The target is a DUF3006 domain-containing protein from Eubacteriales, possibly just one domain of it: MAKYQQYESVLLRDGQIGTIVEVFEPDFYLVDIGHSPKDWDNIDITEADILRKATKEELEREYQESMRQLREQGILE

The starting design is a 69-residue minibinder: PYHDFRPDIAEAVRRFLAATTEEEKKETAITILDLFDAAADAGDPEAAEILIDFIWDNRGVIRKFFGRR

The binder's second and third helices face a site made of target loops (P37, W40, I75 to E77), a helix (E62, Y63, M67, L70) and strands (Y7, V21, D32). All structures and binding outcomes here are computer predictions, not measurements.

What happens with A48M, which lengthens a helix 3 alanine that only grazes target I75 and L76?

Prediction: The mutant scores far below the start, and cannot be placed reliably on the target. There is probably too little room for methionine.

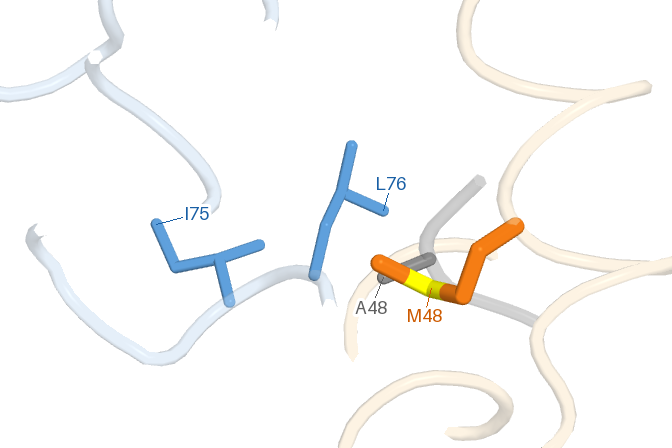
A48M beside target I75 and L76, with the old side chain gray, the new one orange and target residues blue. Only one of the repeated predictions is pictured each time, with dashes for its possible hydrogen bonds; the text goes by what most predictions agree on, which may be fewer bonds.

Binder R63 forms a salt bridge with target D32, hydrogen-bonds to the backbone from D32 to G34, and leans on W40. What does R63H do?

Prediction: It is predicted to be harmless, but is not kept. Histidine hydrogen-bonds to target D32 and W40, which may compensate for the lost salt bridge and backbone bonds.

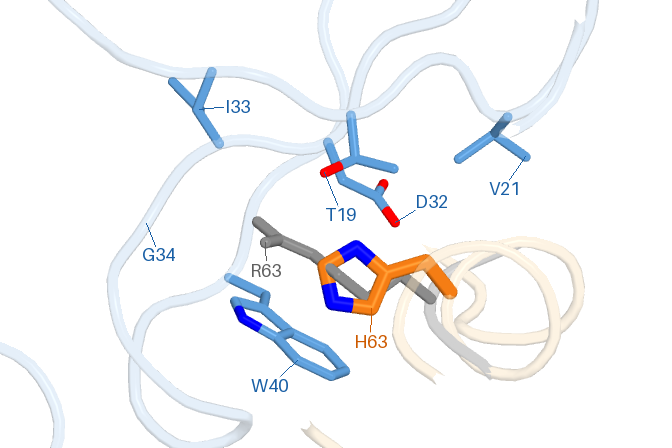
R63H with target T19, V21, D32, I33, G34 and W40.

Binder P45 rests against target L76 and E77. What if P45I accompanies A48M nearby?

Prediction: The pair is predicted to bind worse than the start. I45 retains only target E77, M48 meets I75, and helix 2 loses contacts with P37 and L70. Bulk here may shift the binder.

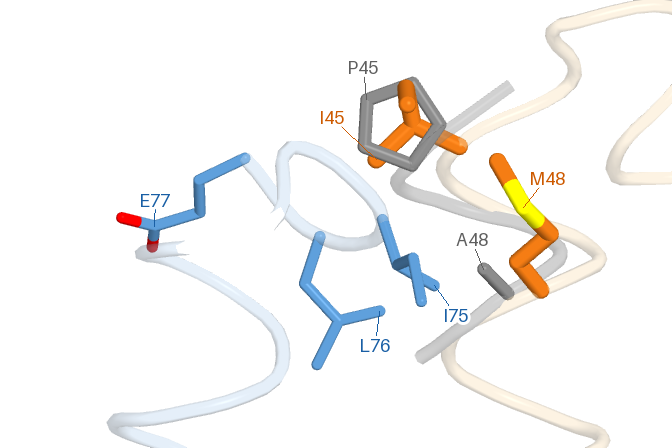
P45I and A48M with target I75, L76 and E77.

How does P45A alone fare against target L76 and E77?

Prediction: It scores level with the start, which remains the running best. Alanine keeps the same partners, so the proline ring seems dispensable.

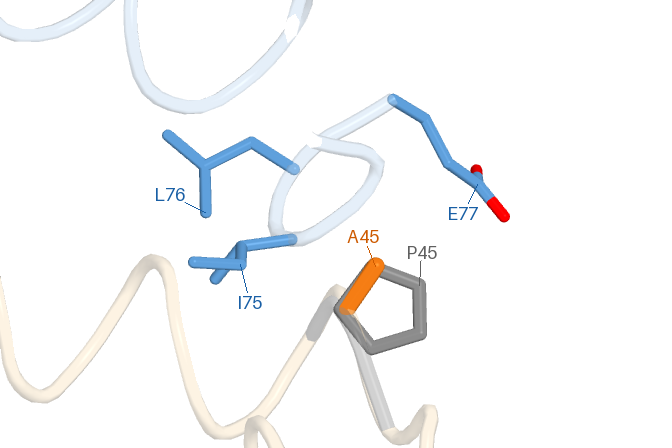
P45A with target I75, L76 and E77.

Binder W56 lies against E62 and Y63 of the target helix. What follows from W56M?

Prediction: The predicted effect is neutral, and tryptophan stays. Methionine merely brushes target H35, Y63, S66 and M67, so the contacts do not explain this tolerance.

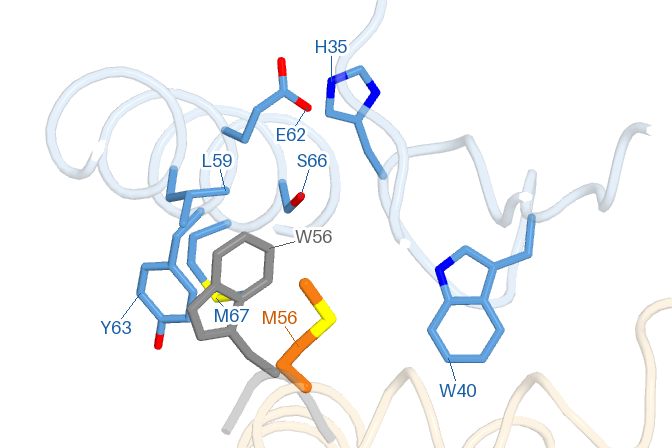
W56M among target residues including H35, E62, Y63, S66 and M67.

Does A18E matter, adding a charge at a helix 1 position with no lasting target contact?

Prediction: The edit is computed to be neutral and is dropped. Glutamate likewise finds no partner on the target.

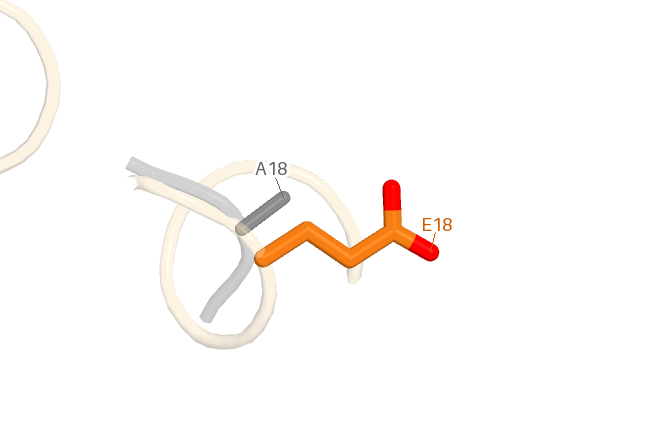
A18E, with no target residue near enough to draw.

Near the binder's end, R68 has no consistent target partner. What about R68L?

Prediction: Predicted binding hardly changes, and arginine stays. Leucine does not engage the target either.

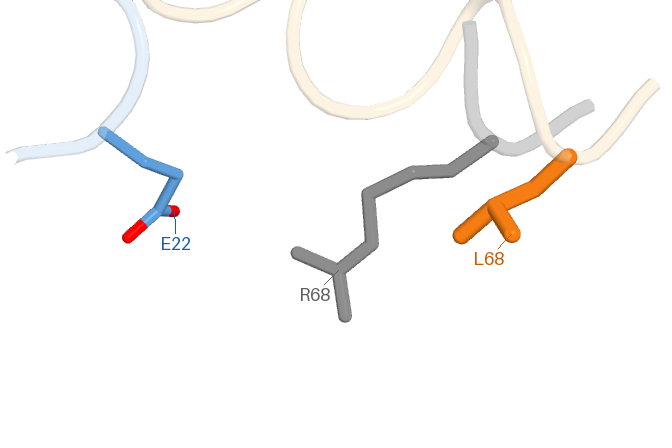
R68L with target E22.

Binder D53, in helix 3, hydrogen-bonds to target Y63. What happens when D53N removes its charge?

Prediction: The mutant is predicted to bind better and becomes the running best. The hydrogen bond survives, while binder I62 now reaches target W40 and binder K64 reaches Y7. A neutral amide may suit this acidic target better than another negative charge.

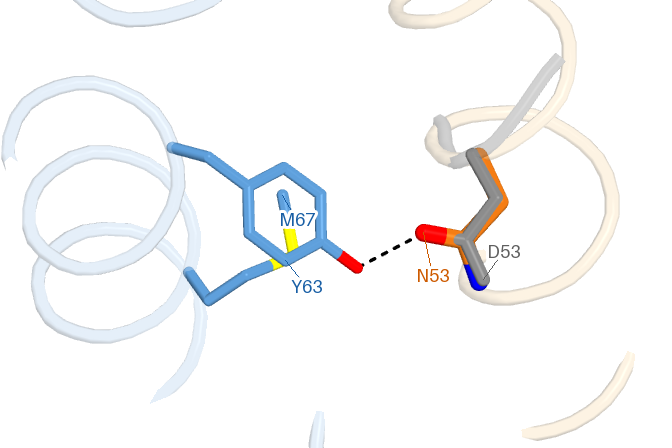
D53N with target Y63 and M67.

What does T28S change, trimming a methyl group from a helix 2 residue outside the interface?

Prediction: It scores about even with the running best and is left out. Serine also stays clear of the target.

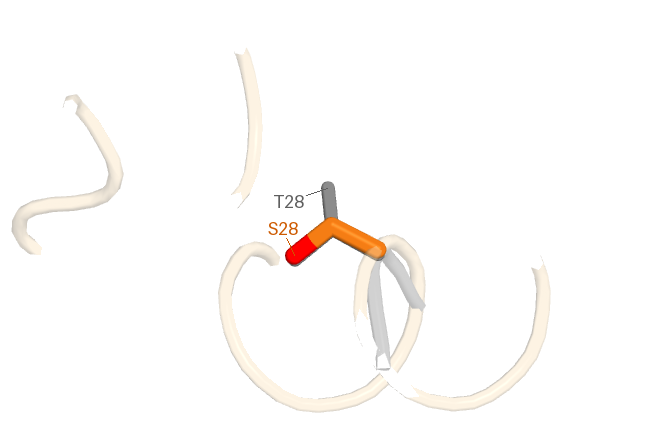
T28S, with no target residue near enough to draw.

Binder V61 sits against Y7 on a target strand. How does the larger side chain of V61I fare?

Prediction: The predicted effect is negative, so valine stays. Isoleucine still meets target Y7, and binder I52 gains L76, leaving no obvious cause among the contacts.

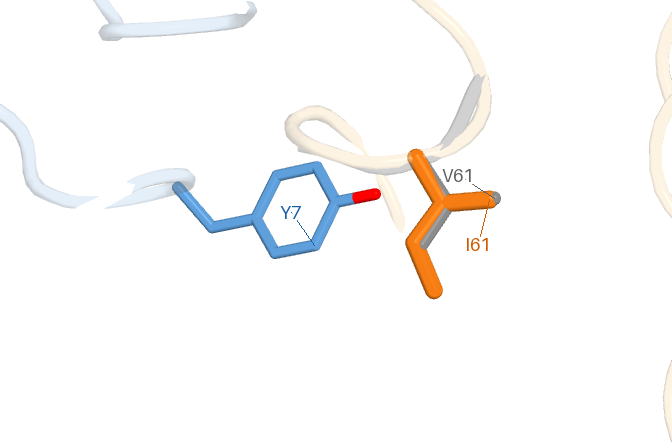
V61I with target Y7.

And V61L, which moves the branch point of the side chain facing target Y7?

Prediction: This too scores below the running best. Leucine touches target Y7, but binder K64 no longer does. Together, these mutants suggest a space sized for valine.

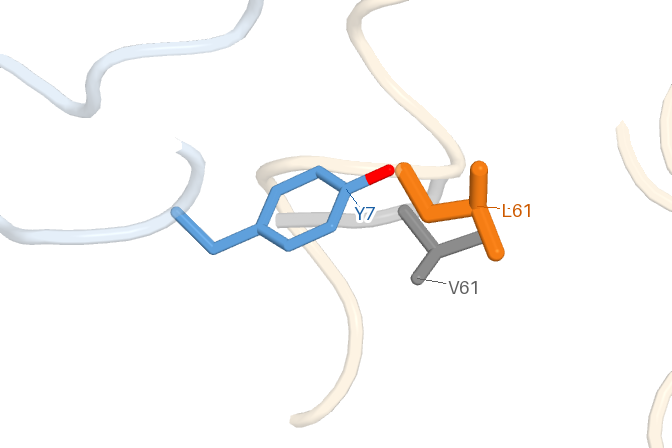
V61L with target Y7.

Binder Y2 is in a loop without stable target contacts, while F66 rests on target W40. What do Y2P and F66H do together?

Prediction: The pair is computed to be favorable and joins D53N in the running best. P2 stays out of the interface, H66 keeps target W40, and binder I62 loses it. A smaller, polar ring may suit position 66, but neither edit is tested alone, so neither can take the credit.

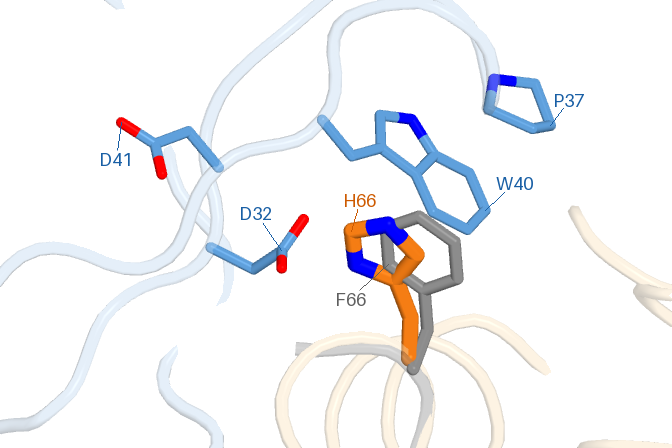
F66H with target D32, P37, W40 and D41.

With binder P45 on target L76 and E77, and binder H66 on W40, what comes of P45Y plus H66Y?

Prediction: The combination is predicted to be harmful and is discarded. Y45 adds target I75, and Y66 hydrogen-bonds to the P37 backbone. Either larger ring might cost more in fit than its new contact repays.

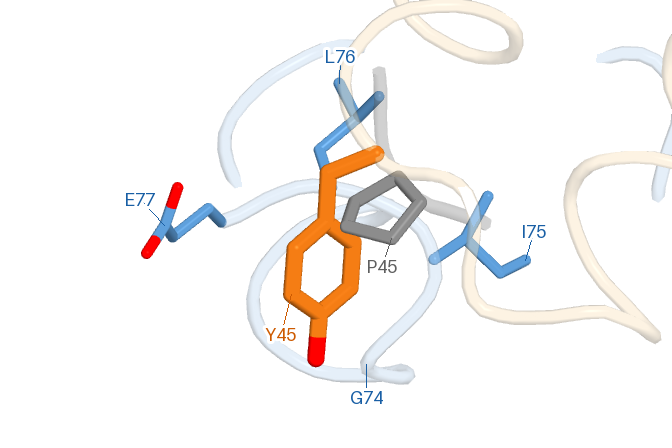
P45Y with target G74, I75, L76 and E77.

Binder W56 now touches target L59 as well as E62 and Y63. What does W56M do in this setting?

Prediction: It is predicted to bind far worse than the running best. Methionine trades target L59 and E62 for W40 and M67, and binder L33 loses target W40. Since the same edit is neutral in the starting design, the intervening edits may have made the broad tryptophan ring more important.

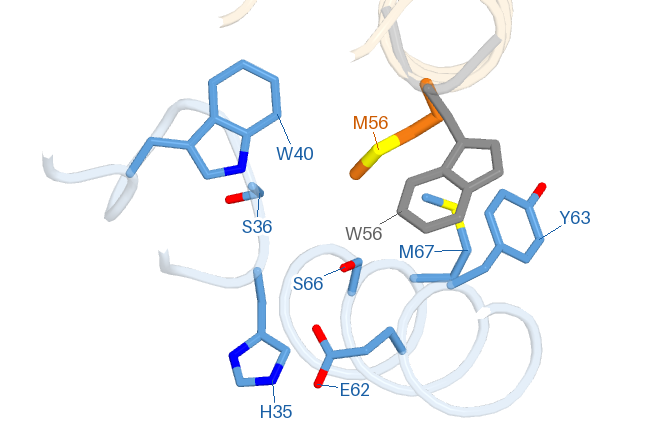
W56M among target residues including W40, E62, Y63 and M67.

Binder I62, in helix 3, currently has no regular target partner. What is the effect of I62M?

Prediction: The edit is predicted to be helpful and enters the running best. M62 reaches target W40, probably because it is longer and more flexible. Binder R63 adds contact with target T19 and a hydrogen bond to the D32 backbone, and binder H66 bonds to the P37 backbone.

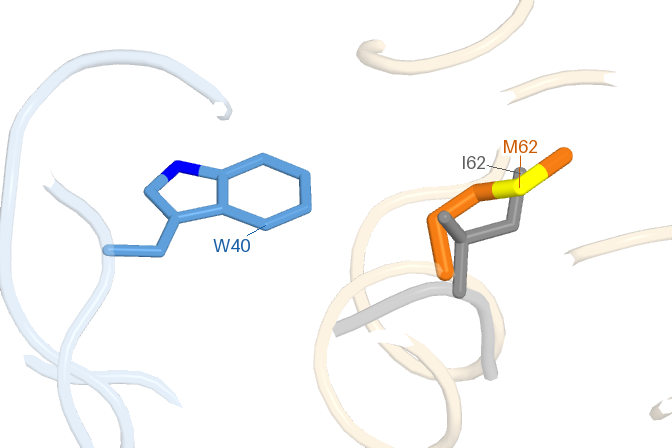
I62M with target W40.

Binder R63 now touches target T19 and W40, bonds to the D32 and G34 backbone, and pairs with the charge of D32. How does R63Y compare?

Prediction: The predicted effect is strongly negative, and arginine stays. Tyrosine keeps the packing and the G34 bond and adds a hydrogen bond to target W40, but makes no polar link to D32. Arginine and histidine both make one, which suggests that this link matters.

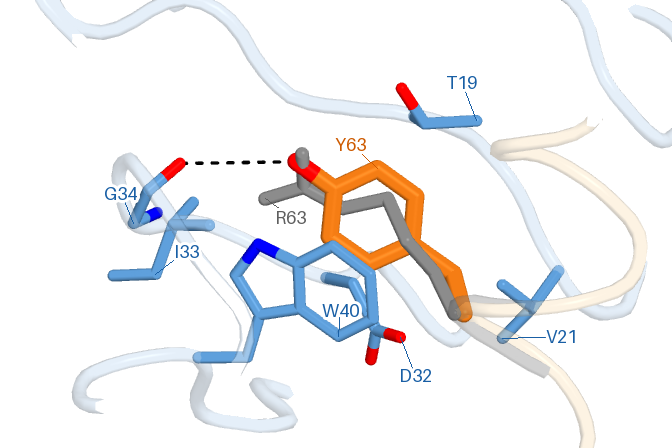
R63Y with target T19, V21, D32, I33, G34 and W40.

In helix 2, binder F36 covers target P37, L70 and I75, and binder A40 meets I75. What if F36W and A40V enlarge both?

Prediction: The mutant scores on a par with the running best and is not adopted. W36 exchanges target I75 for K38, while V40 keeps I75. Binder D37 loses its salt bridge to target K38 and binder I52 loses L76, so gains and losses may cancel.

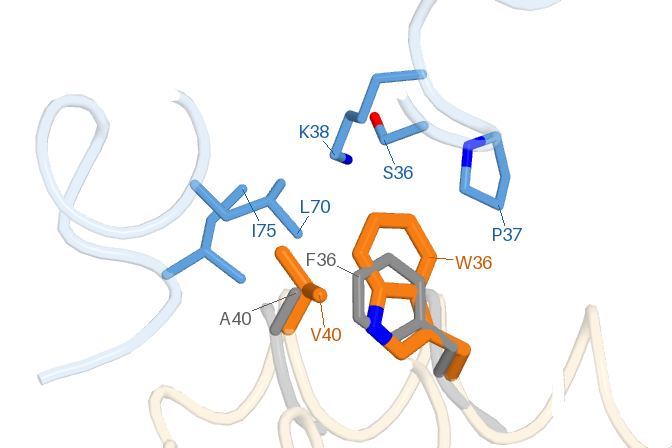
F36W and A40V with target S36, P37, K38, L70 and I75.

The overall best carries Y2P, D53N, I62M and F66H, and is predicted to bind far better than the start: PPHDFRPDIAEAVRRFLAATTEEEKKETAITILDLFDAAADAGDPEAAEILINFIWDNRGVMRKFHGRR

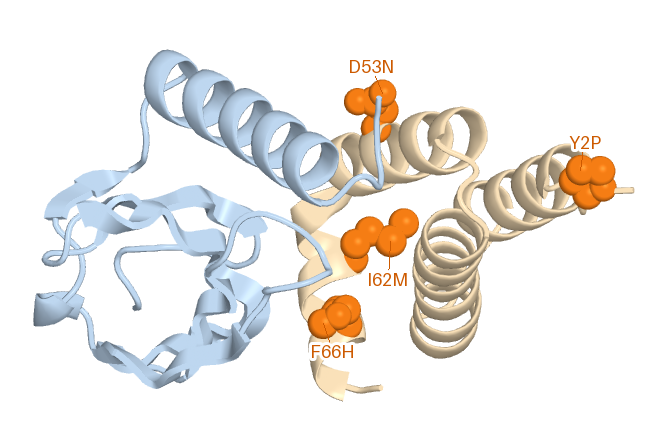
The final complex, with the target pale blue, the binder pale orange and side chains that differ from the start as orange spheres.

The predictions favor a binder that surrounds target W40, using L33, I55, R63, a flexible methionine at 62 and a ring such as histidine at 66. Hydrophobic binder residues F36, A40 and I52 cover the patch formed by target P37, M67, L70, I75 and L76. Against target Y63, the preference is for a neutral hydrogen-bonding side chain at binder position 53 and tryptophan at 56. Binder position 63 appears to need a polar link to target D32, which arginine supplies along with backbone bonds. Salt bridges complete the modelled interface, from binder D37 to target K38 and from binder K64 and R68 to target E22.

The predictions also favor keeping binder positions 45, 48 and 61 compact: proline or alanine at 45, alanine at 48 and valine at 61. They argue against added bulk at 48 or 61, tyrosine at 63, and assuming that an edit tolerated in one design, such as W56M, will be tolerated in the next.